Replacements in an antibody Fv against a Gualtarvirus phage protein

The target is a phage protein from Gualtarvirus, possibly a single domain of it: MYAYAVVYKDKDGYVEYVKNPDTDSYMLYDNNQTAQKAVSFIKEYYKNLLKPKVITKRRFFKKEIIYERIPDVLRNQYKNILNTITVKKVSIL

The starting Fv, with heavy (H:) and light (L:) chains each numbered sequentially, while target residues take no prefix: VH: EVQLVESGGGLVQPKGSLKLSCAASGFTFRFYAMNWVRQAPGKGLEWVARISPEVNSYATYYADSVKDRFTISRDDSQSMLYLQMNNLKTEDTAMYYCVRYDAIIGIPNSGKYFDYWGQGTLVTVSA VL: DIQMTQSTSSLSASLGDRVTISCRASQDVSNYLNWYQQKPDGTVKVLIYYASSLQSGVPSRFSGSGSGTDYSLTISNLEQEDIATYFCQQSKKIPYTFGGGTKLEIK

A model of the two together, with the target as the first chain:
């Protein structure tokens, strides 16, 4: 019997199985199409996290608009998840 | 800026019903699990219910104290969270907070926490 | 269900003090332990998540420690704005549960 798992590769290249944060159970699907929709949803989420934030800052009685970027460590982690997240067919009993 | 604004609180008699709303802005609502947390006057915080995002099939979870009486729901197109409260009891009297959950997937050692809270809406159940 | 206990319900301290608030879980929560601050006006924000990770925008005088069933929040150089009630909360499993809170006052 097979299921479709959501996986990514960690910084060392090892496959990590993604869990549902609500239940702490692995994200497993009974068909590839549903699993691919989940991967696409997660990709959209991480693309959104990688967008620079617009911050309005007051300085010397005037208003400045600057773009805030997330720390490089987090940005690299999010890019890695985005680039490696995929569906893996797995055997279940 | 993330904002969560609750409304719909008020005075209601026991066995009555009330529907709470939470308007979300400043973030992409459909990506987040959303929760209700309540606080009875002079008491601590109590988690009430959670609804998951679409990627997790909108799964719902309830505290035992409200199960079968309360229904959590969401409208992603309008960025709204709801709590339908039926058969209300005096012990349901509390400030009700709309709360965002920080993640859509579980990654080892990632946080699982309530990162943004609304100001609350008061529900009073009194005979 | 996992019960969370904050044995101190009220704490009085002076400006500049270092205070520690304890939290105990009835079973292992594997560092899924968060700390929230509730101001007197009722506003709530997260301070610490995953036992010791500082939320963005929270002053570094707040720190969290602990593991297993025993956790602590430490506030160094206590300031007037730190008057609040502090709640621990486990997020290892549903139902999510909070400690009873520790009210901090400045004398």
């Amino acid at each position: 019997m097979y299921a479709y798992a959501v996986v990514y590769k960690d910084k060392d290249g090892y496959v990590e199985y993604v869990k549902n944060p609500d239940t702490d159970s692995y994200m497993l699907y009974d068909n590839n199409q549903t699993a691919q929709k989940a991967v696409s949803f997660i990709k959209e989420y991480y693309k959104n996290l990688l967008k620079p934030k617009v911050i309005t800052k007051r300085r010397f009685f005037k208003k400045e608009i600057i773009y805030e970027r997330i720390p490089d460590v987090l940005r690299n982690q999010y890019k890695n998840i985005l680039n490696t997240i995929t569906v893996k067919k797995v055997s279940i009993l | 800026e993330v904002q969560l604004v609750e409304s719909g609180g008020g005075l209601v008699q026991p066995k009555g019903s009330l529907k709470l709303s939470c308007a979300a802005s400043g973030f992409t609502f459909r990506f987040y699990a959303m929760n209700w947390v309540r606080q009875a006057p002079g008491k601590g915080l109590e988690w009430v219910a959670r609804i998951s995002p679409e990627v997790n099939s909108y799964a719902t979870y309830y505290a035992d104290s409200v199960k079968d009486r309360f229904t959590i729901s969401r409208d992603d197109s309008q960025s709204m969270l709801y709590l339908q409260m039926n058969n209300l009891k005096t012990e349901d009297t509390a400030m009700y907070y709309c709360v965002r959950y920080d993640a859509i997937i579980g990654i080892p050692n990632s946080g699982k926490y309530f990162d943004y809270w609304g100001q609350g809406t008061l529900v009073t159940v009194s005979a | 269900d996992i019960q969370m206990t904050q044995s101190t319900s009220s704490l009085s301290a002076s400006l500049g003090d270092r205070v520690t608030i304890s939290c105990r879980a009835s079973q292992d929560v594997s560092n899924y332990l968060n700390w929230y601050q509730q101001k007197p006006d009722g506003t709530v924000k997260v301070l610490i998540y995953y036992a010791s990770s500082l939320q963005s925008g929270v002053p570094s005088r707040f720190s969290g420690s602990g593991s297993g069933t025993d956790y602590s929040l430490t506030i160094s150089n206590l300031e007037q704005e730190d008057i609040a009630t502090y709640f621990c909360q486990q997020s290892k499993k549903i139902p999510y549960t909070f400690g009873g809170g520790t009210k901090l006052e400045i004398k």

Nothing here comes from measurement; every structure and outcome is a computed prediction.

Q: Does H:F31W make this Fv a better predicted binder?

A: No, a worse one, so the starting design remains the baseline, the best design so far. In CDR-H1, H:F31 rests against the target's helical residues F41, E44, Y45 and N48. Tryptophan touches the same group, but H:S52 loses its hydrogen bond to D22 and H:I104 leaves I42. The larger ring may shift the neighbouring loops.

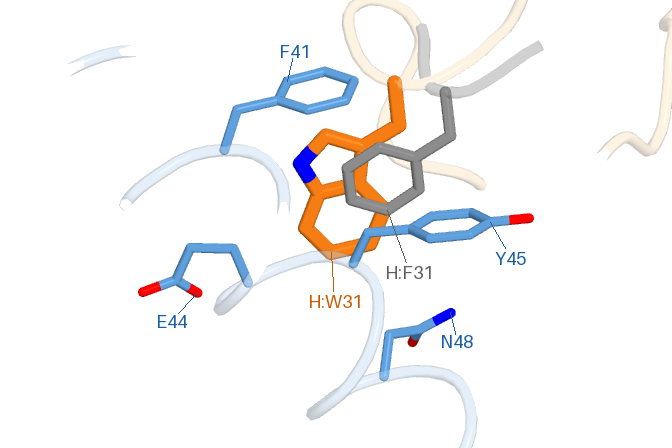
H:F31W beside target F41, E44, Y45 and N48, with the old side chain gray, the new one orange and target residues blue. These views use one predicted model apiece and draw its polar contacts as dashes; only those that persist from model to model count as bonds in the text.

Q: After H:R30Y, does predicted binding go down?

A: Yes, it goes down. H:R30 in CDR-H1 forms a salt bridge with E44. Tyrosine lies against that glutamate and hydrogen-bonds to it, while H:I107 gains contact with Y46 and H:I104 loses I42. A neutral hydrogen bond is probably a poor substitute for the charge pair.

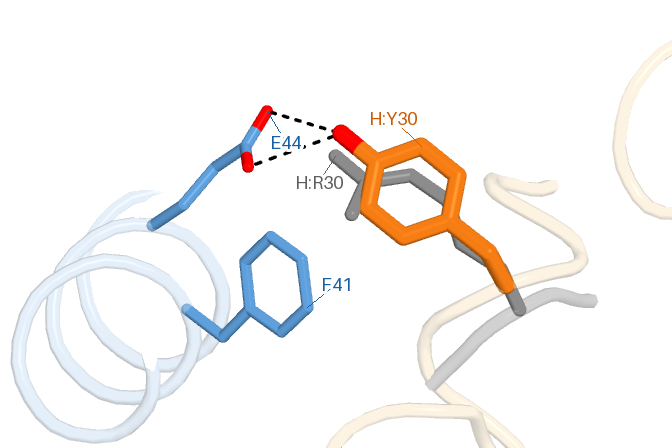
H:R30Y with target F41 and E44.

Q: Does the H:F31M + H:I105M mutant lose or gain predicted affinity?

A: It loses predicted affinity. H:M31 keeps the ring's partners except N48. In CDR-H3, H:I105 sits against V18, I42 and Y46, and methionine trades Y46 for M27 and F41. New contacts elsewhere, including a hydrogen bond from L:Y96 to D22, do not compensate. Flexible chains may fit less snugly than a ring and a branched chain, but neither replacement can be blamed alone.

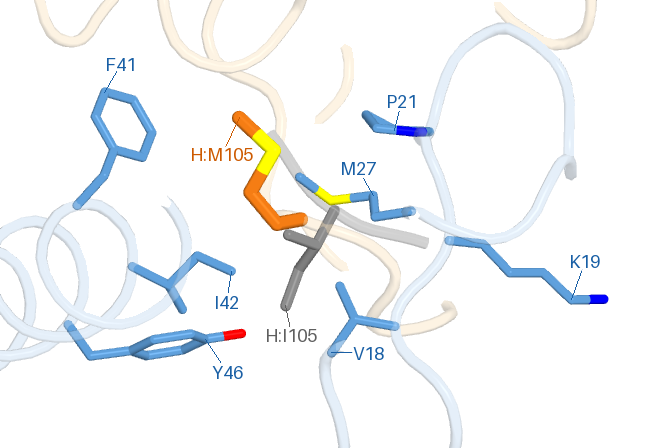
H:I105M with target V18, M27, F41, I42 and Y46.

Q: Is the Fv predicted to bind worse than the baseline after H:Y32V?

A: Yes, it is predicted to bind worse. H:Y32 in CDR-H1 leans on Y45, whereas valine makes no lasting target contact, presumably for lack of reach. H:I104 and H:I105 also lose hydrophobic contacts, although H:T28 gains a hydrogen bond to N48 and H:A103 meets P21.

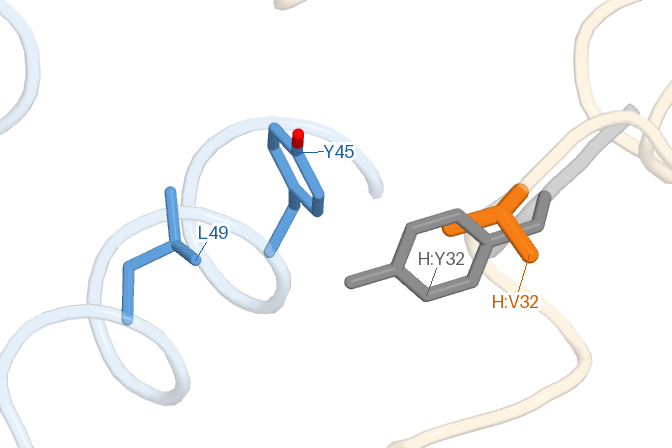
H:Y32V with target Y45 and L49.

Q: Does H:R30L + H:I107L make a better predicted binder?

A: No, a worse one. H:L30 touches F41 but cannot form the salt bridge to E44. In CDR-H3, H:I107 only grazes Y8, Y46 and I81, while leucine settles against Y78 and I81. Its neighbours H:I104 and H:I105 lose contacts. The missing charge is a plausible cause, consistent with H:R30Y, though this pair does not isolate it.

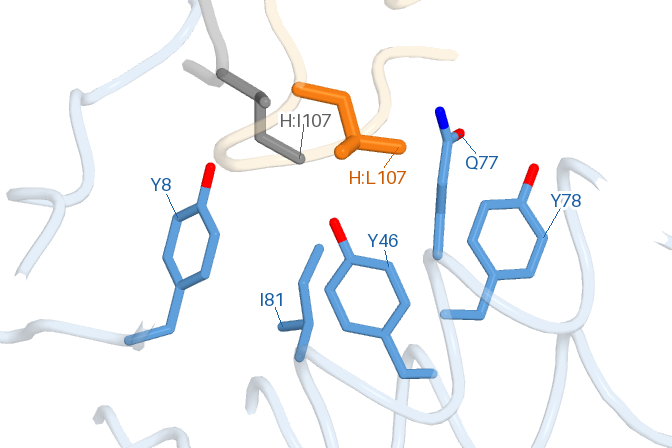
H:I107L with target Y8, Y46, Y78 and I81.

Q: After H:S52N + H:Y101R, does predicted binding go down?

A: Yes, it goes down sharply. In the baseline, H:S52 in CDR-H2 hydrogen-bonds to D22, and H:Y101 in CDR-H3 brushes P21 and D22. The mutant cannot be placed reliably on the target, so its contacts offer no explanation. An arginine near an aspartate looks attractive, but this spot may lack room for one or both new side chains.

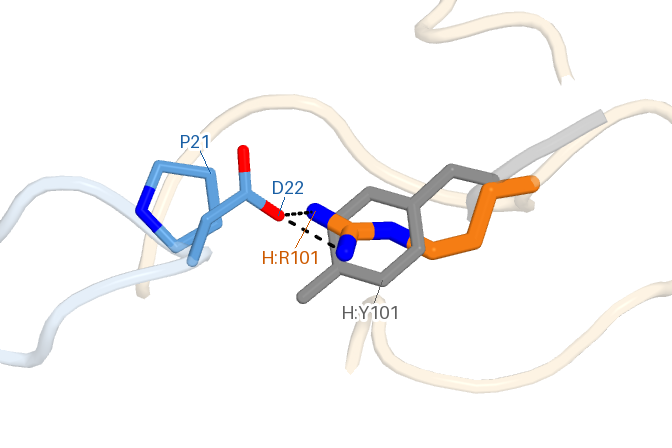
H:Y101R with target P21 and D22.

Q: Does H:V55W lose or gain predicted affinity relative to the baseline?

A: It loses predicted affinity. H:V55 in CDR-H2 fits against A38 and F41 and makes a backbone hydrogen bond to Y29. Tryptophan keeps F41 and reaches N20, P21 and M27, but gives up A38 and the bond to Y29. Contacts in the other heavy-chain loops shift too. The site appears to suit a compact side chain.

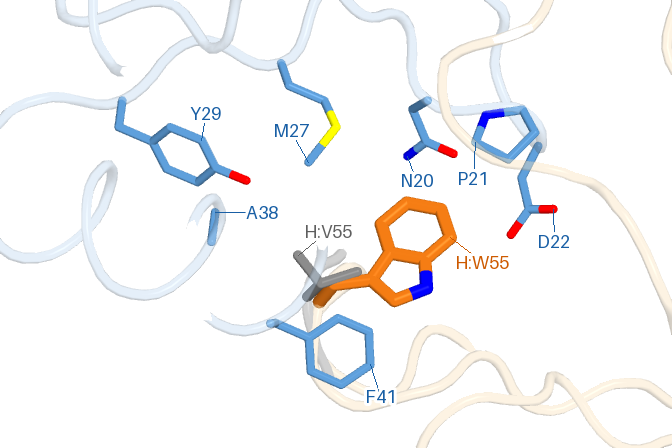
H:V55W with target N20, P21, M27, Y29, A38 and F41.

Q: Is the H:F31D mutant a worse predicted binder than the baseline?

A: Yes, far worse. No dependable bound arrangement emerges, so the reason must be inferred. Aspartate removes the ring that covers F41 and Y45 and would put a negative charge near E44, probably adding repulsion to the loss of packing.

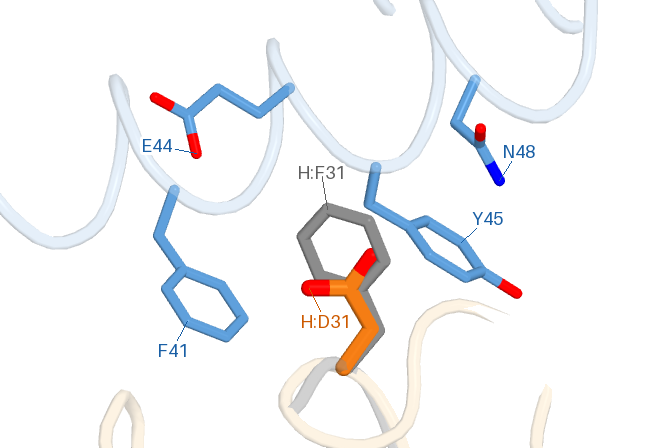
H:F31D laid onto the baseline's pose, with target F41, E44, Y45 and N48.

Q: Does H:F31R + H:R50F make this Fv a better predicted binder?

A: No, a much worse one. The pair removes both the ring at H:31 and the salt bridge between H:R50 of CDR-H2 and D22. Arginine at H:31 could in principle pair with E44, but the modelled complex is too uncertain to show this. Either loss, or both, may be responsible.

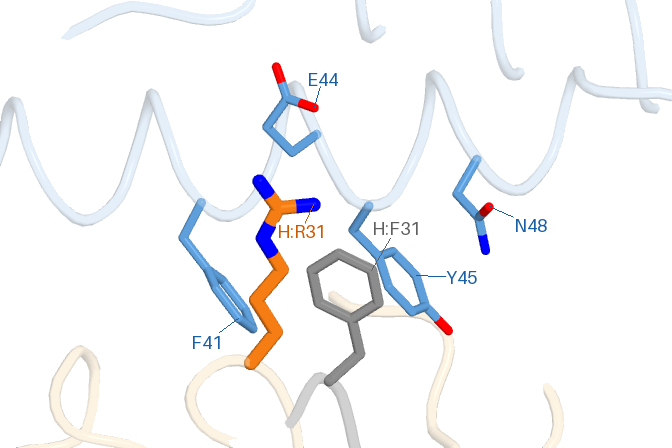
H:F31R with target F41, E44, Y45 and N48.

Q: After H:N56L, does predicted binding go down?

A: No, it goes up instead, and this mutant becomes the baseline. H:N56 in CDR-H2 touches N20 and hydrogen-bonds to it. Leucine gives up the bond but spreads across N20, P21 and M27, a partly nonpolar patch that seems to suit it. H:V55W reaches the same patch without benefit, so the position it is reached from may matter.

CDR-H3 also resettles: H:I104 moves from F41 and I42 to Y78, and the backbones of H:I105 and H:G106 gain hydrogen bonds to Y46 and Y8, respectively. These bonds may contribute, even as H:Y32 loses Y45.

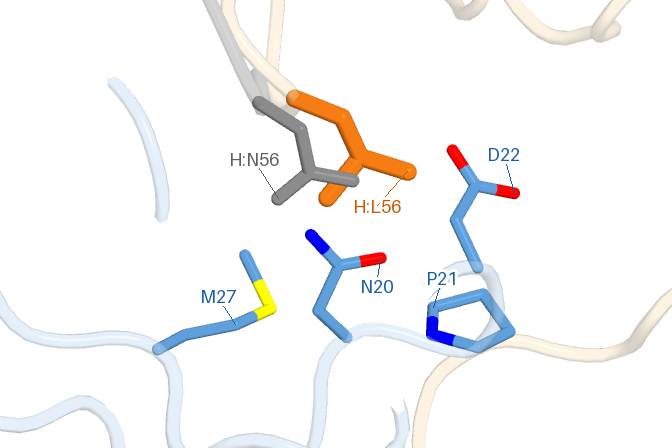
H:N56L with target N20, P21, D22 and M27.

Q: Does adding H:T28A + H:I104H bring a loss or a gain in predicted affinity?

A: A gain, and both replacements join H:N56L in the baseline. Position H:28 in CDR-H1 only skims N48, before and after. H:I104 lies against Y78, while histidine there makes a backbone hydrogen bond to Y45, and H:I107 gains contact with Y46. A polar ring may help seat the loop among these tyrosines, but the two replacements are not tested separately.

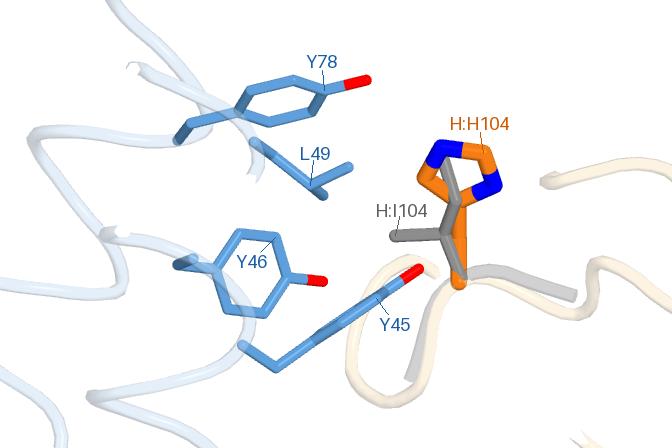
H:I104H with target Y45, Y46, L49 and Y78.

Q: Is the Fv predicted to bind worse than the baseline after H:I107L + L:Y96L?

A: No, it is predicted to bind better, and both are carried forward. H:L107 keeps isoleucine's contacts with Y46, Y78 and I81 but drops Q77. Position L:96 in CDR-L3 has no stable target contact with either residue. Elsewhere, H:Y32 regains Y45, H:P53 meets F41 and the H:H104 backbone hydrogen-bonds to Y46, while H:Y61 loses a hydrogen bond to D22.

The benefit may come indirectly from how the loops sit. H:I107L also appears in the unsuccessful pair with H:R30L, so its companion replacement or the surrounding sequence seems to matter.

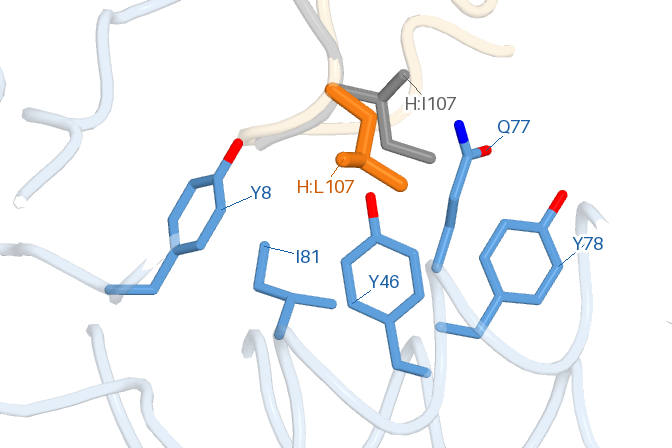
H:I107L with target Y46, Q77, Y78 and I81.

Q: Does L:S53T make a better predicted binder?

A: No, it is about the same, and the baseline keeps its serine. Neither residue at this CDR-L2 position holds a contact with the target, so the added methyl group probably has nothing to engage.

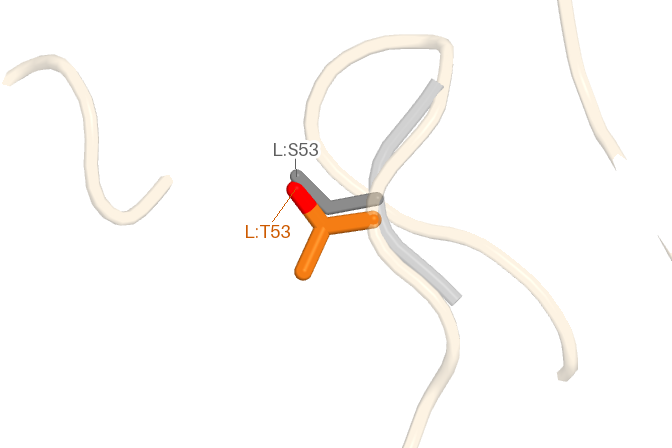
L:S53T, with no target residue close enough to draw.

Q: After L:I94L, does predicted binding go down?

A: No, it stays roughly level, and the replacement is not kept. Both isomers at this CDR-L3 position make only glancing contact with D22. Moving a branch point at the rim of the interface appears to matter little.

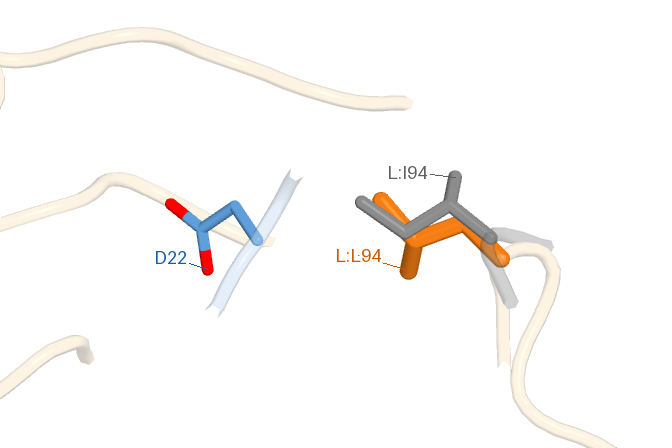
L:I94L with target D22.

Q: Does H:Y32V + H:L107W lose or gain predicted affinity relative to the baseline?

A: It loses a great deal of predicted affinity. Valine again fails to hold Y45. Tryptophan touches Q77 and I81 but abandons leucine's contacts with Y46 and Y78. H:P53 leaves F41 and H:H104 loses its bond to Y46. A new salt bridge from H:K112 to D24 and a restored bond from H:Y61 to D22 do not make up the difference. H:Y32V alone is unfavourable in the starting design, and the bulky indole may add to the cost.

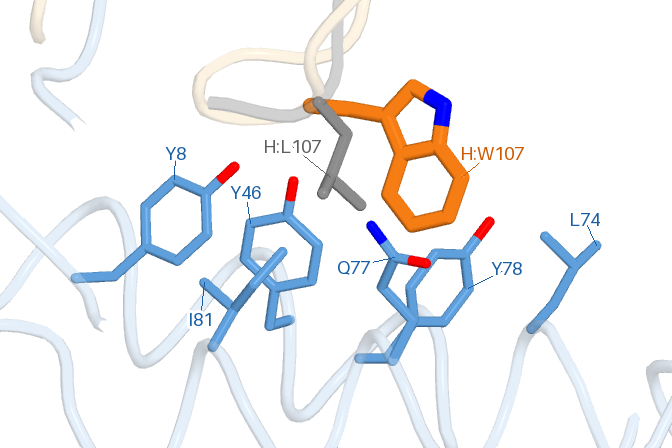
H:L107W with target Y46, Q77, Y78 and I81.

The best design overall carries H:T28A + H:N56L + H:I104H + H:I107L + L:Y96L. It is predicted to bind far better than the start, and its interface is modelled with confidence.

Its sequence is: VH: EVQLVESGGGLVQPKGSLKLSCAASGFAFRFYAMNWVRQAPGKGLEWVARISPEVLSYATYYADSVKDRFTISRDDSQSMLYLQMNNLKTEDTAMYYCVRYDAHIGLPNSGKYFDYWGQGTLVTVSA VL: DIQMTQSTSSLSASLGDRVTISCRASQDVSNYLNWYQQKPDGTVKVLIYYASSLQSGVPSRFSGSGSGTDYSLTISNLEQEDIATYFCQQSKKIPLTFGGGTKLEIK

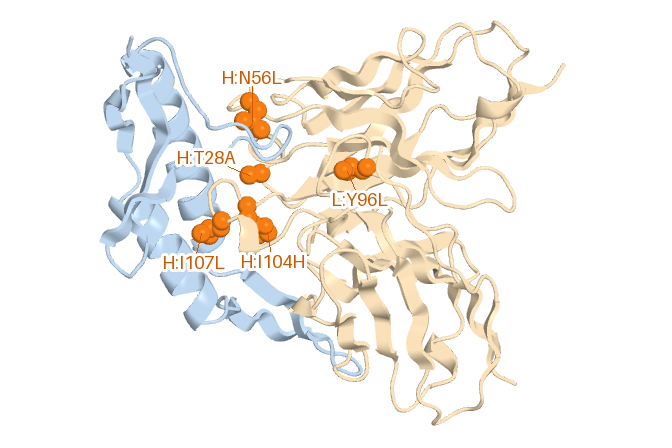
The whole final complex, with the target pale blue, the binder pale orange and side chains that differ from the start as orange spheres.

Against this target, the predictions favor an interface carried by the heavy chain. The helical face around F41 and Y45 is best served by aromatic rings, phenylalanine at H:31 and tyrosine at H:32, with a compact valine at H:55 beside A38. Arginine is favored at H:30, although its initial salt bridge to E44 is not among the final contacts.

On the target's loop, the predictions favor leucine at H:56 over N20, P21 and M27, with H:R50 retained opposite D22. In CDR-H3, the best combination has H:H104 against Y78, H:I105 against P21 and I42, and H:L107 against Y46, Y78 and I81, supported by backbone hydrogen bonds to Y46 and Y8.

The predictions argue against charge at H:31, a short side chain at H:32 and tryptophan at H:31 or H:55. From paired replacements only, they also caution against tryptophan at H:107 and against disturbing H:R50, H:S52 and H:Y101 around D22. Moderately sized side chains that fit the surface tend to fare better than added bulk.